# Nanobody design against a Bacillales acyl carrier protein

Target, acyl carrier protein from Bacillales: MDISQAVRLLLSNQGCGLLPVEEIQDGSLLYEIGFDSLRYMELVVLLEEQFAFEFQDDQLEISEATSVSDIIKTVQGSVQA

Starting nanobody (VHH), numbered sequentially along the chain: QVQLVESGGGLVRPGGSLRLSCAASGSTDGLFLMGWYRQAPGKQRELVARITFFGSIRYADSVKGRFTISRDNAKNAVYLQMNSLKPEDTAVYYCNALIFRGRRYQYWGQGTQVTVSS

Predicted complex (target, then binder):
Amino acid sequence: MDISQAVRLLLSNQGCGLLPVEEIQDGSLLYEIGFDSLRYMELVVLLEEQFAFEFQDDQLEISEATSVSDIIKTVQGSVQA
Amino acid sequence: QVQLVESGGGLVRPGGSLRLSCAASGSTDGLFLMGWYRQAPGKQRELVARITFFGSIRYADSVKGRFTISRDNAKNAVYLQMNSLKPEDTAVYYCNALIFRGRRYQYWGQGTQVTVSS
Repeated sequence: MDISQAVRLLLSNQGCGLLPVEEIQDGSLLYEIGFDSLRYMELVVLLEEQFAFEFQDDQLEISEATSVSDIIKTVQGSVQA
Repeated sequence: QVQLVESGGGLVRPGGSLRLSCAASGSTDGLFLMGWYRQAPGKQRELVARITFFGSIRYADSVKGRFTISRDNAKNAVYLQMNSLKPEDTAVYYCNALIFRGRRYQYWGQGTQVTVSS
């Protein structure tokens, strides 16, 4: 399972999200698929455990512009660094 | 500030049971993750179990099936039921809490000794 698919599963109702994985597009904004600050922190915990890295403090807040693609890139960068 | 108070440790024989409790007090708004870690002499501190605000649970493989973590959000408390205890479970057990308040704050209890010995 590649990183992009794993992230989308965690964002879905199979993980900590509200929507089926089929409705999670890379261009989707997190708030459009039902994430608020609290649900984002659940995602952070799950991602850190699955990929064995820690988000930096400045990555613990999301904005209305934060997208699924942004999360995927963050995880990819953390795994490869 | 947040304070974590542990209880329930002690000495038991192999096969016995103990129940650990931890209550968080103080400024607990944003209390997201609670759990238990343990550290045996000469070893690194390791995760035993943790439970998120939404109830997602993870166990270390070595305790899966024997230990049960639970949480009472109204009391800001976490519990660890430890059954079928083995000598290798001997360690100091630490309560851990993660609070998100614009940044990550992590708190640790003072630890409670669990000794499994014949």

All structures and outcomes here are model predictions, and none has been checked by experiment.

## Salt bridges to target Glu48 and Glu49

The first step is R104G, in the nanobody's CDR3. Arg104 forms a salt bridge with target Glu48 and lies against Leu60. The modelled interaction gets much weaker than with the starting design, which remains the parent sequence. The variant has no reliable binding pose, probably because glycine offers neither the charge nor the long side chain.

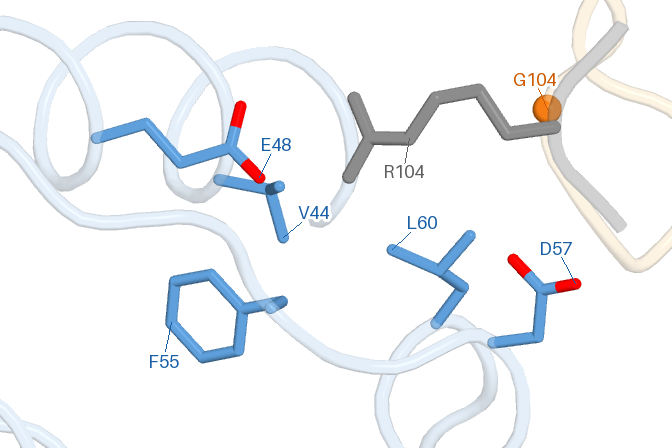
R104G laid onto the parent pose near target Glu48 and Leu60, with the old side chain gray, the new one orange and target residues blue. Throughout, dashed lines are the polar contacts of just the one model drawn; some don't hold up in repeat predictions, and the text doesn't count them.

R104Q replaces the same arginine, the partner of target Glu48 and Leu60, with a neutral polar residue. This variant is expected to be a far weaker binder, and it too cannot be placed with confidence. Glutamine's ability to form hydrogen bonds seems a poor substitute for arginine's charge and reach.

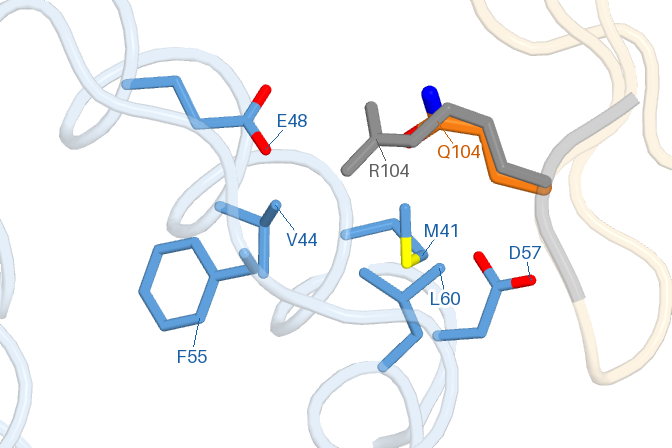
R104Q laid onto the parent pose near target Met41, Glu48 and Leu60.

In CDR2, R50A shortens the arginine that pairs with target Glu49. The mutation is predicted to diminish binding sharply. No dependable pose emerges, suggesting that this salt bridge also helps fix the nanobody on the acidic surface.

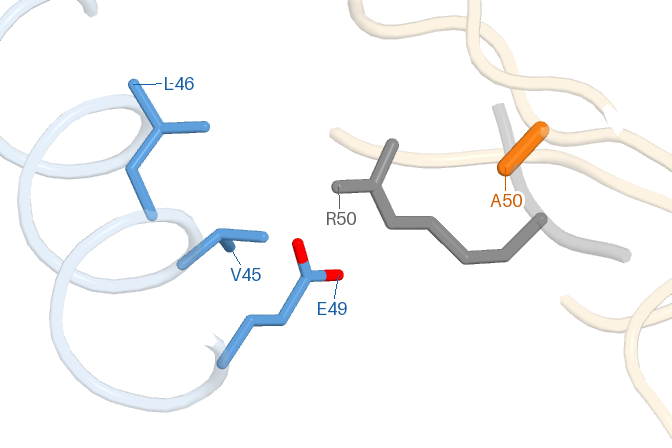
R50A with target Val45, Leu46 and Glu49.

## Nonpolar patches and neighboring arginines

The next step combines R58K in CDR2 with F100P in CDR3. Arg58 only grazes target Glu49, while Phe100 rests on Met41 and Leu60. The pair is computed to be unfavorable, and the pose becomes uncertain. Proline removes the aromatic ring and constrains the backbone, but this step alone cannot separate the mutations.

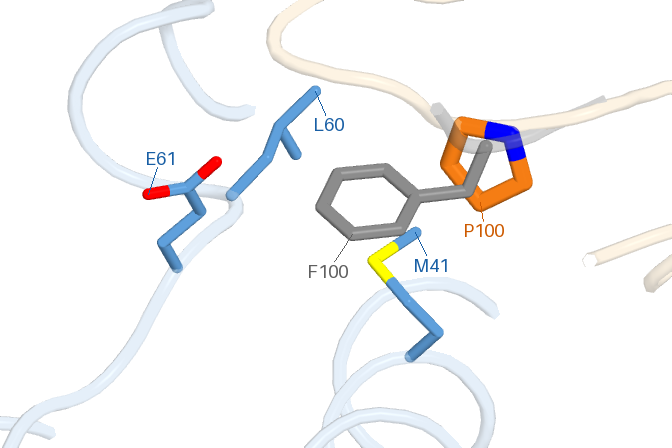
F100P with target Met41, Leu60 and Glu61.

F100D puts a carboxylate where the phenyl ring meets target Met41 and Leu60. The variant is inferior to the parent sequence by the score and lacks a trustworthy pose. A negative charge is probably ill suited to a nonpolar patch with Glu61 nearby.

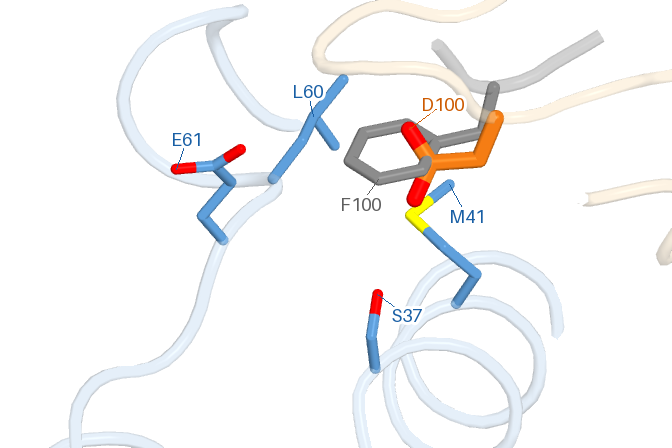
F100D with target Ser37, Met41, Leu60 and Glu61.

R58K now comes alone, changing the arginine that brushes target Glu49. Predicted binding is essentially unchanged, so the parent sequence stays. Lys58 makes the same marginal contact, although binder Arg104 slips off target Leu60. This tolerance points to F100P as the likely cause of the earlier pair's decline.

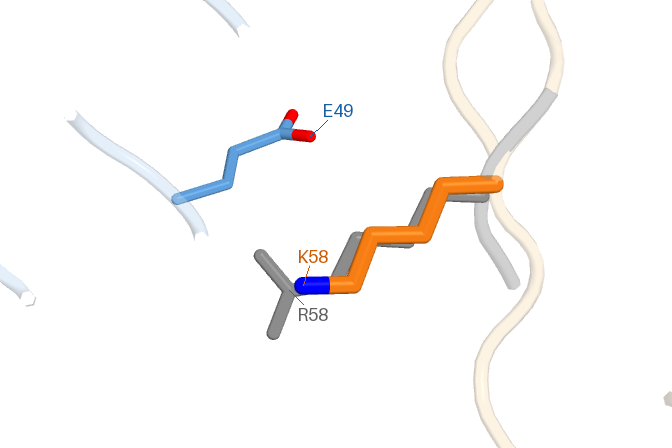
R58K beside target Glu49.

R58H and R103Y change two arginines together. Arg58 is at the fringe of target Glu49, and Arg103 in CDR3 lies against Asp57 in a salt bridge. The modelled interaction gets weaker, with no well-defined pose. Losing positive charge against an acidic target is a plausible reason, though neither mutation is isolated.

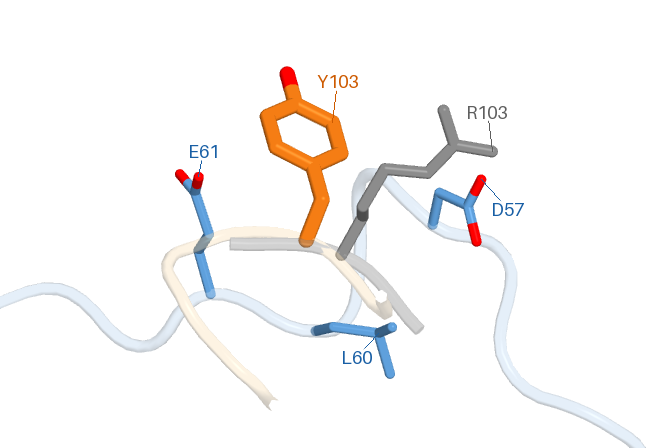
R103Y with target Asp57, Leu60 and Glu61.

F32L and R50K each keep the general character of a side chain. Phe32 in CDR1 covers target Leu38, Met41, Glu42 and Val45, and Arg50 bridges to Glu49. Together they are predicted to diminish binding, and the nanobody finds no convincing placement. Leucine may cover too little surface, lysine may reproduce the salt bridge poorly, or both.

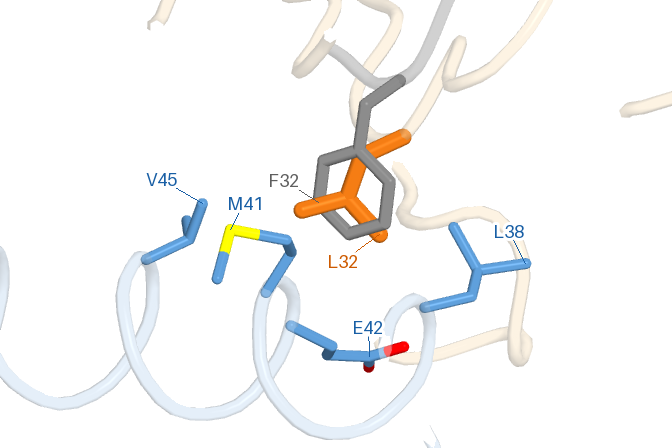
F32L with target Leu38, Met41, Glu42 and Val45.

## The helix around target Glu42 and its flanks

F54H and S56T both fall in CDR2. Phe54 sits against target Leu38, Arg39 and Glu42, while Ser56 scarcely reaches Glu42 and Leu46. This variant is expected to be a much stronger binder and becomes the parent sequence.

His54 keeps the ring's packing and adds hydrogen bonds to target Arg39 and Glu42, including one from its backbone to Glu42. Thr56 settles against target Leu46. Elsewhere, binder Leu33 meets target Val45, Arg58 forms a salt bridge with Glu49, and Arg104 reaches Met41, while Phe32 leaves Glu42. A polar ring plausibly suits the charged neighbors, and threonine's methyl group suits a leucine, but the gain belongs to the pair.

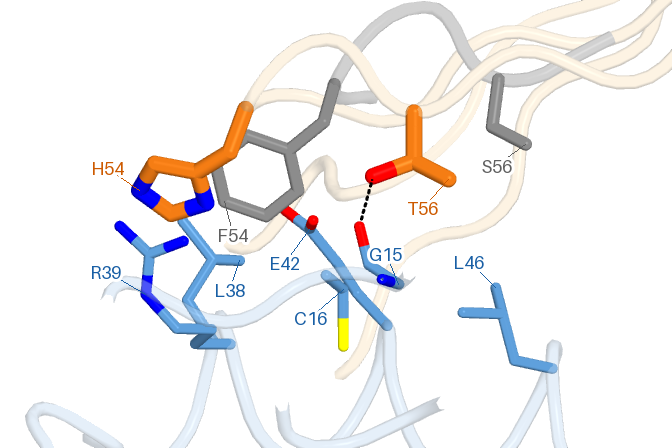
F54H and S56T with target Leu38, Arg39, Glu42 and Leu46.

With His54 and Thr56 in place, F53Y adds a hydroxyl to a CDR2 ring. Phe53 contacts target Leu38, and its backbone hydrogen-bonds to Glu42. The mutation is computed to be about neutral and is not kept. Tyr53 retains the Leu38 contact without the backbone bond, and its hydroxyl appears to find no partner.

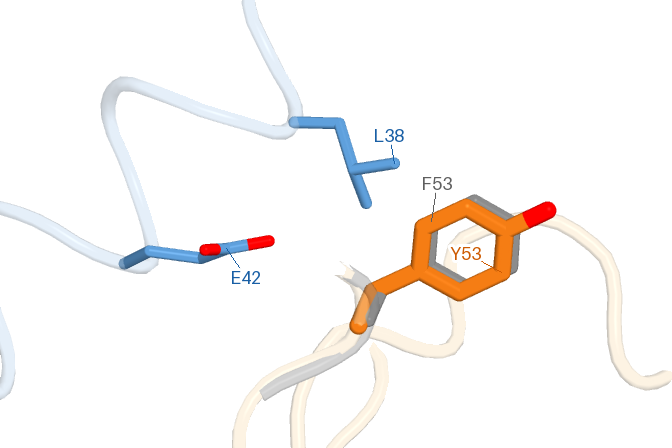
F53Y with target Leu38 and Glu42.

R58N is paired with R104Y. In the parent sequence, Arg58 lies along target Glu49 in a salt bridge. Arg104 pairs with Glu48, contacts Met41 and Leu60, and hydrogen-bonds to the backbone of Phe55. The modelled interaction gets far weaker, and the pose is unreliable. Removing both charges is the likely cause, consistent with the earlier Arg104 variants, but each mutation's share is unknown.

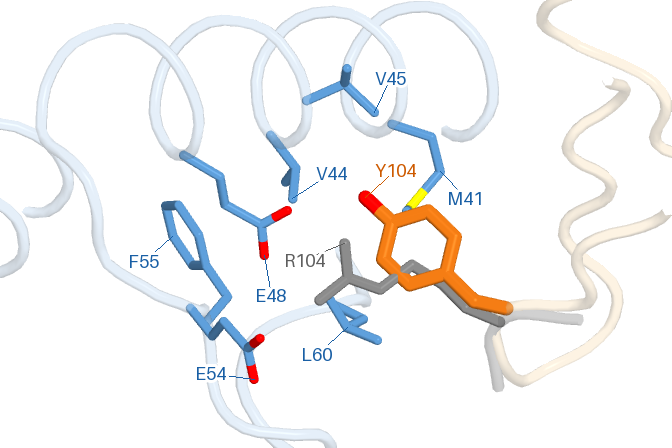
R104Y with target Met41, Glu48, Phe55 and Leu60.

L33A trims the CDR1 leucine that rests on target Val45. The variant is expected to be a weaker binder than the parent sequence. Ala33 makes no lasting contact, binder Phe32 shifts from target Leu38 to Glu42, and Phe53 also leaves Leu38. Leucine's bulk probably both covers Val45 and supports the surrounding packing.

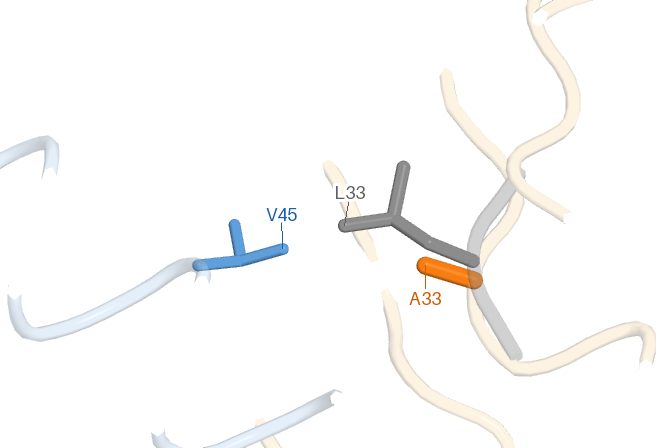
L33A beside target Val45.

F53L and H54Y alter adjacent CDR2 rings. Both contact target Leu38 and bond to Glu42 through their backbones, and His54 also packs and hydrogen-bonds with Arg39 and Glu42. By the score, the variant is far inferior.

Leu53 keeps only the Leu38 contact. Tyr54 still touches target Leu38 and Arg39 and gains a hydrogen bond to Asp36, but loses the bonds to Arg39 and Glu42. Binder Thr56 trades target Leu46 for a hydrogen bond to Glu42, and Phe32 leaves Leu38. The larger ring may disrupt the network around Glu42, although F53L could also contribute.

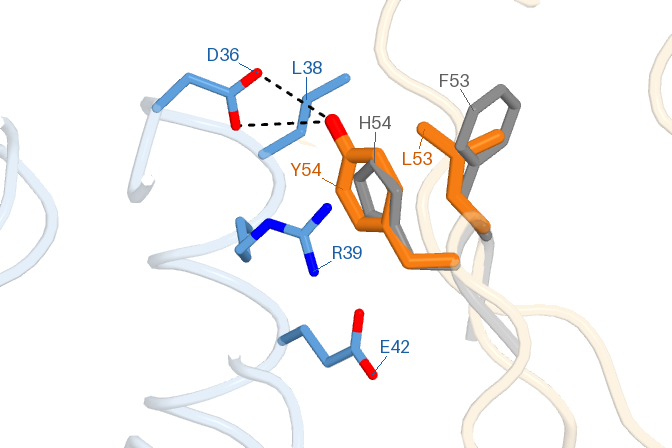
H54Y and F53L with target Asp36, Leu38, Arg39 and Glu42.

## CDR1 and the flanks of CDR2

F32H places an imidazole where the CDR1 phenyl ring spans target Leu38, Met41 and Val45. The mutation is computed to be strongly unfavorable. His32 keeps Leu38 and Met41 but gives up Val45, which binder Phe100 now touches, and Arg104 loses its packing on target Met41 and Leu60. Unlike position 54, this site faces mostly nonpolar side chains, which likely suit a smaller polar ring poorly.

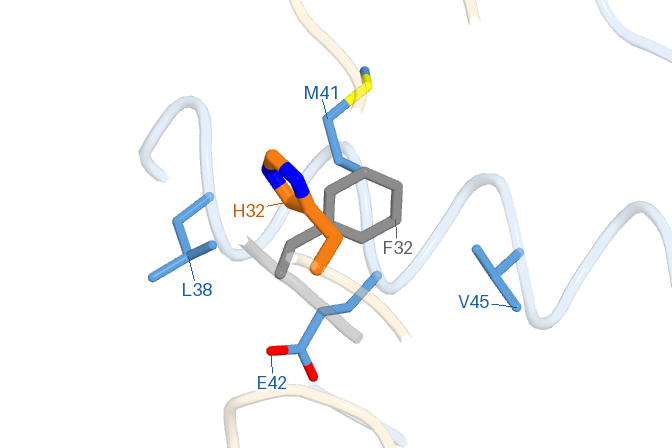
F32H with target Leu38, Met41, Glu42 and Val45.

R50N comes with F53Y. Arg50 holds the salt bridge to target Glu49, and Phe53 touches Leu38 and bonds through its backbone to Glu42. The pair is predicted to diminish binding greatly. Asn50 has no stable contact with the target, while Tyr53 keeps only Leu38. Since F53Y alone is about neutral in this parent sequence, the lost salt bridge is the probable cause, as with R50A.

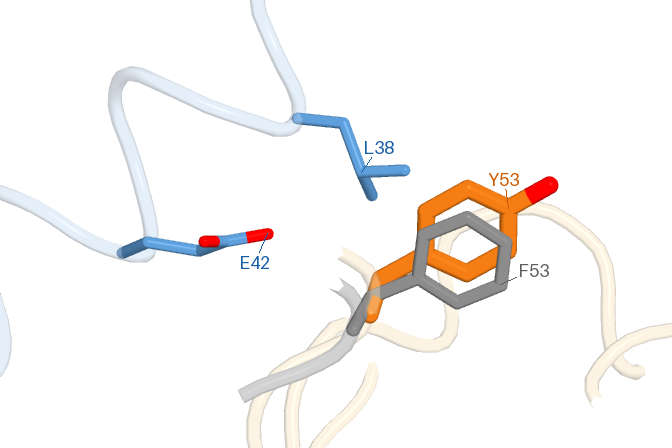
F53Y with target Leu38 and Glu42.

T52R and G102Y introduce large side chains in CDR2 and CDR3. Thr52 sits against target Glu42 and hydrogen-bonds to it, while Gly102 makes only glancing contact with Glu61. The modelled interaction gets much weaker, and no clear pose remains. Arginine may be too long for the threonine's place despite its complementary charge, or tyrosine may distort CDR3.

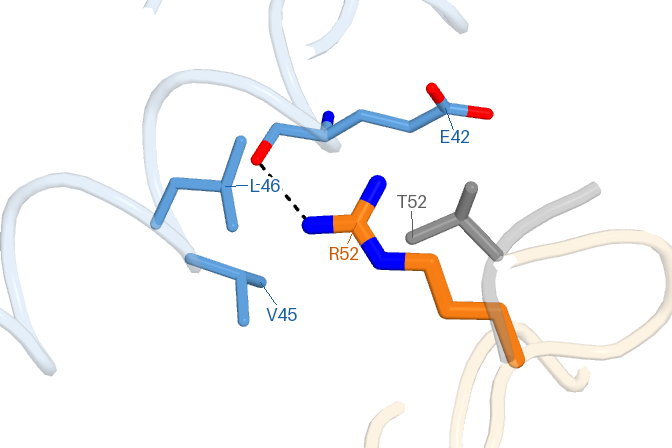
T52R with target Glu42, Val45 and Leu46.

G30Q adds a side chain in CDR1, where Gly30 just skims target Leu38. The mutation is predicted to boost binding, and it joins His54 and Thr56 in the parent sequence. Gln30 likewise only skims Leu38, and binder Phe32 loses its contact with that residue. The contacts do not explain the gain, though replacing glycine might steady the loop.

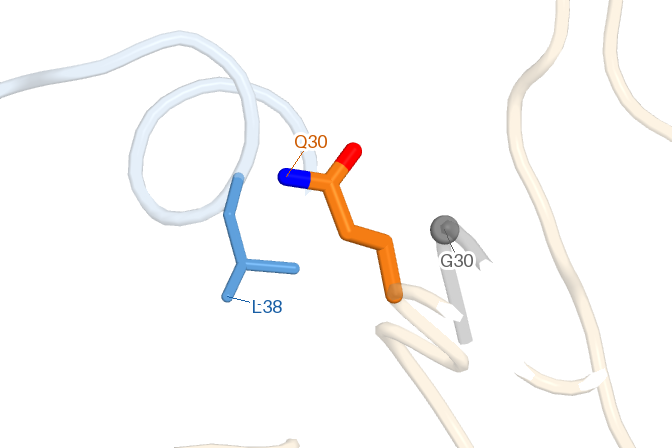
G30Q beside target Leu38.

T52K and R58K put two lysines into CDR2. Thr52 packs and hydrogen-bonds with target Glu42, and Arg58 forms a salt bridge along Glu49. The variant is expected to be a far weaker binder, and its pose is doubtful. As with T52R, a long cation may not fit at position 52. However, R58K was neutral only in a design where Arg58 lacked that salt bridge, so either mutation could matter.

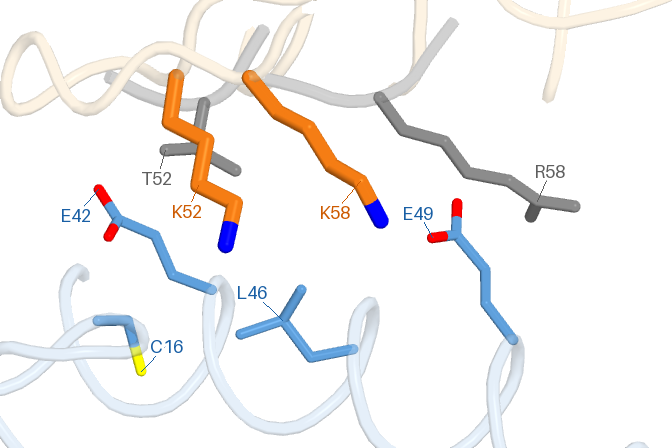
T52K and R58K with target Cys16, Glu42, Leu46 and Glu49.

## The complete interface

The best design carries G30Q, F54H and S56T. It is expected to be a much stronger binder than the starting nanobody, and its interface is predicted with confidence.

Final sequence: QVQLVESGGGLVRPGGSLRLSCAASGSTDQLFLMGWYRQAPGKQRELVARITFHGTIRYADSVKGRFTISRDNAKNAVYLQMNSLKPEDTAVYYCNALIFRGRRYQYWGQGTQVTVSS

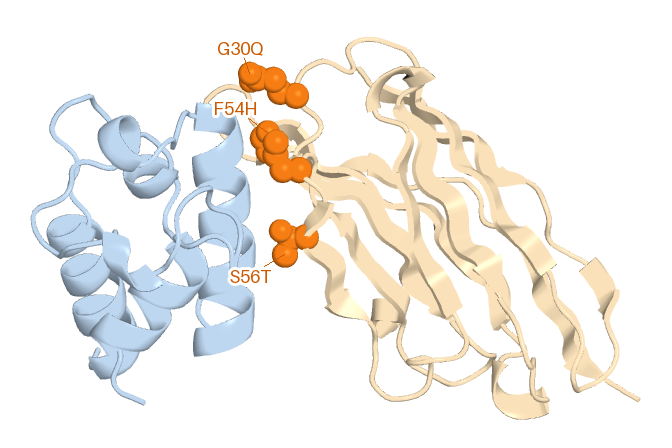
The whole final complex, with the target pale blue, the binder pale orange and the side chains that differ from the start as orange spheres.

The predictions favor arginines facing the target's acidic residues. Binder Arg104 pairs with target Glu48 while reaching Met41, Leu60 and the Phe55 backbone, and binder Arg50 and Arg58 pair with Glu49. The evidence is strongest at positions 50 and 104, where single neutral replacements bring large predicted losses.

On the target's nonpolar surface, the predictions favor bulky hydrophobic side chains: binder Phe32 on Met41 and Val45, Leu33 on Val45, Phe100 on Met41 and Leu60, and Phe53 on Leu38, where tyrosine does about as well. Around target Arg39 and Glu42, they favor compact hydrogen-bonding residues, namely binder Thr52 and His54. Next to these, binder Thr56 rests on target Leu46 and bonds to the Gly15 backbone. Glutamine is favored over glycine at binder position 30, for no evident contact reason.

The predictions argue against removing the charge at binder position 50 or 104, putting polar groups at 32 or 100, and shortening Leu33. Long cations at 52 and tyrosine at 54 also look unpromising, although they appear only alongside other mutations.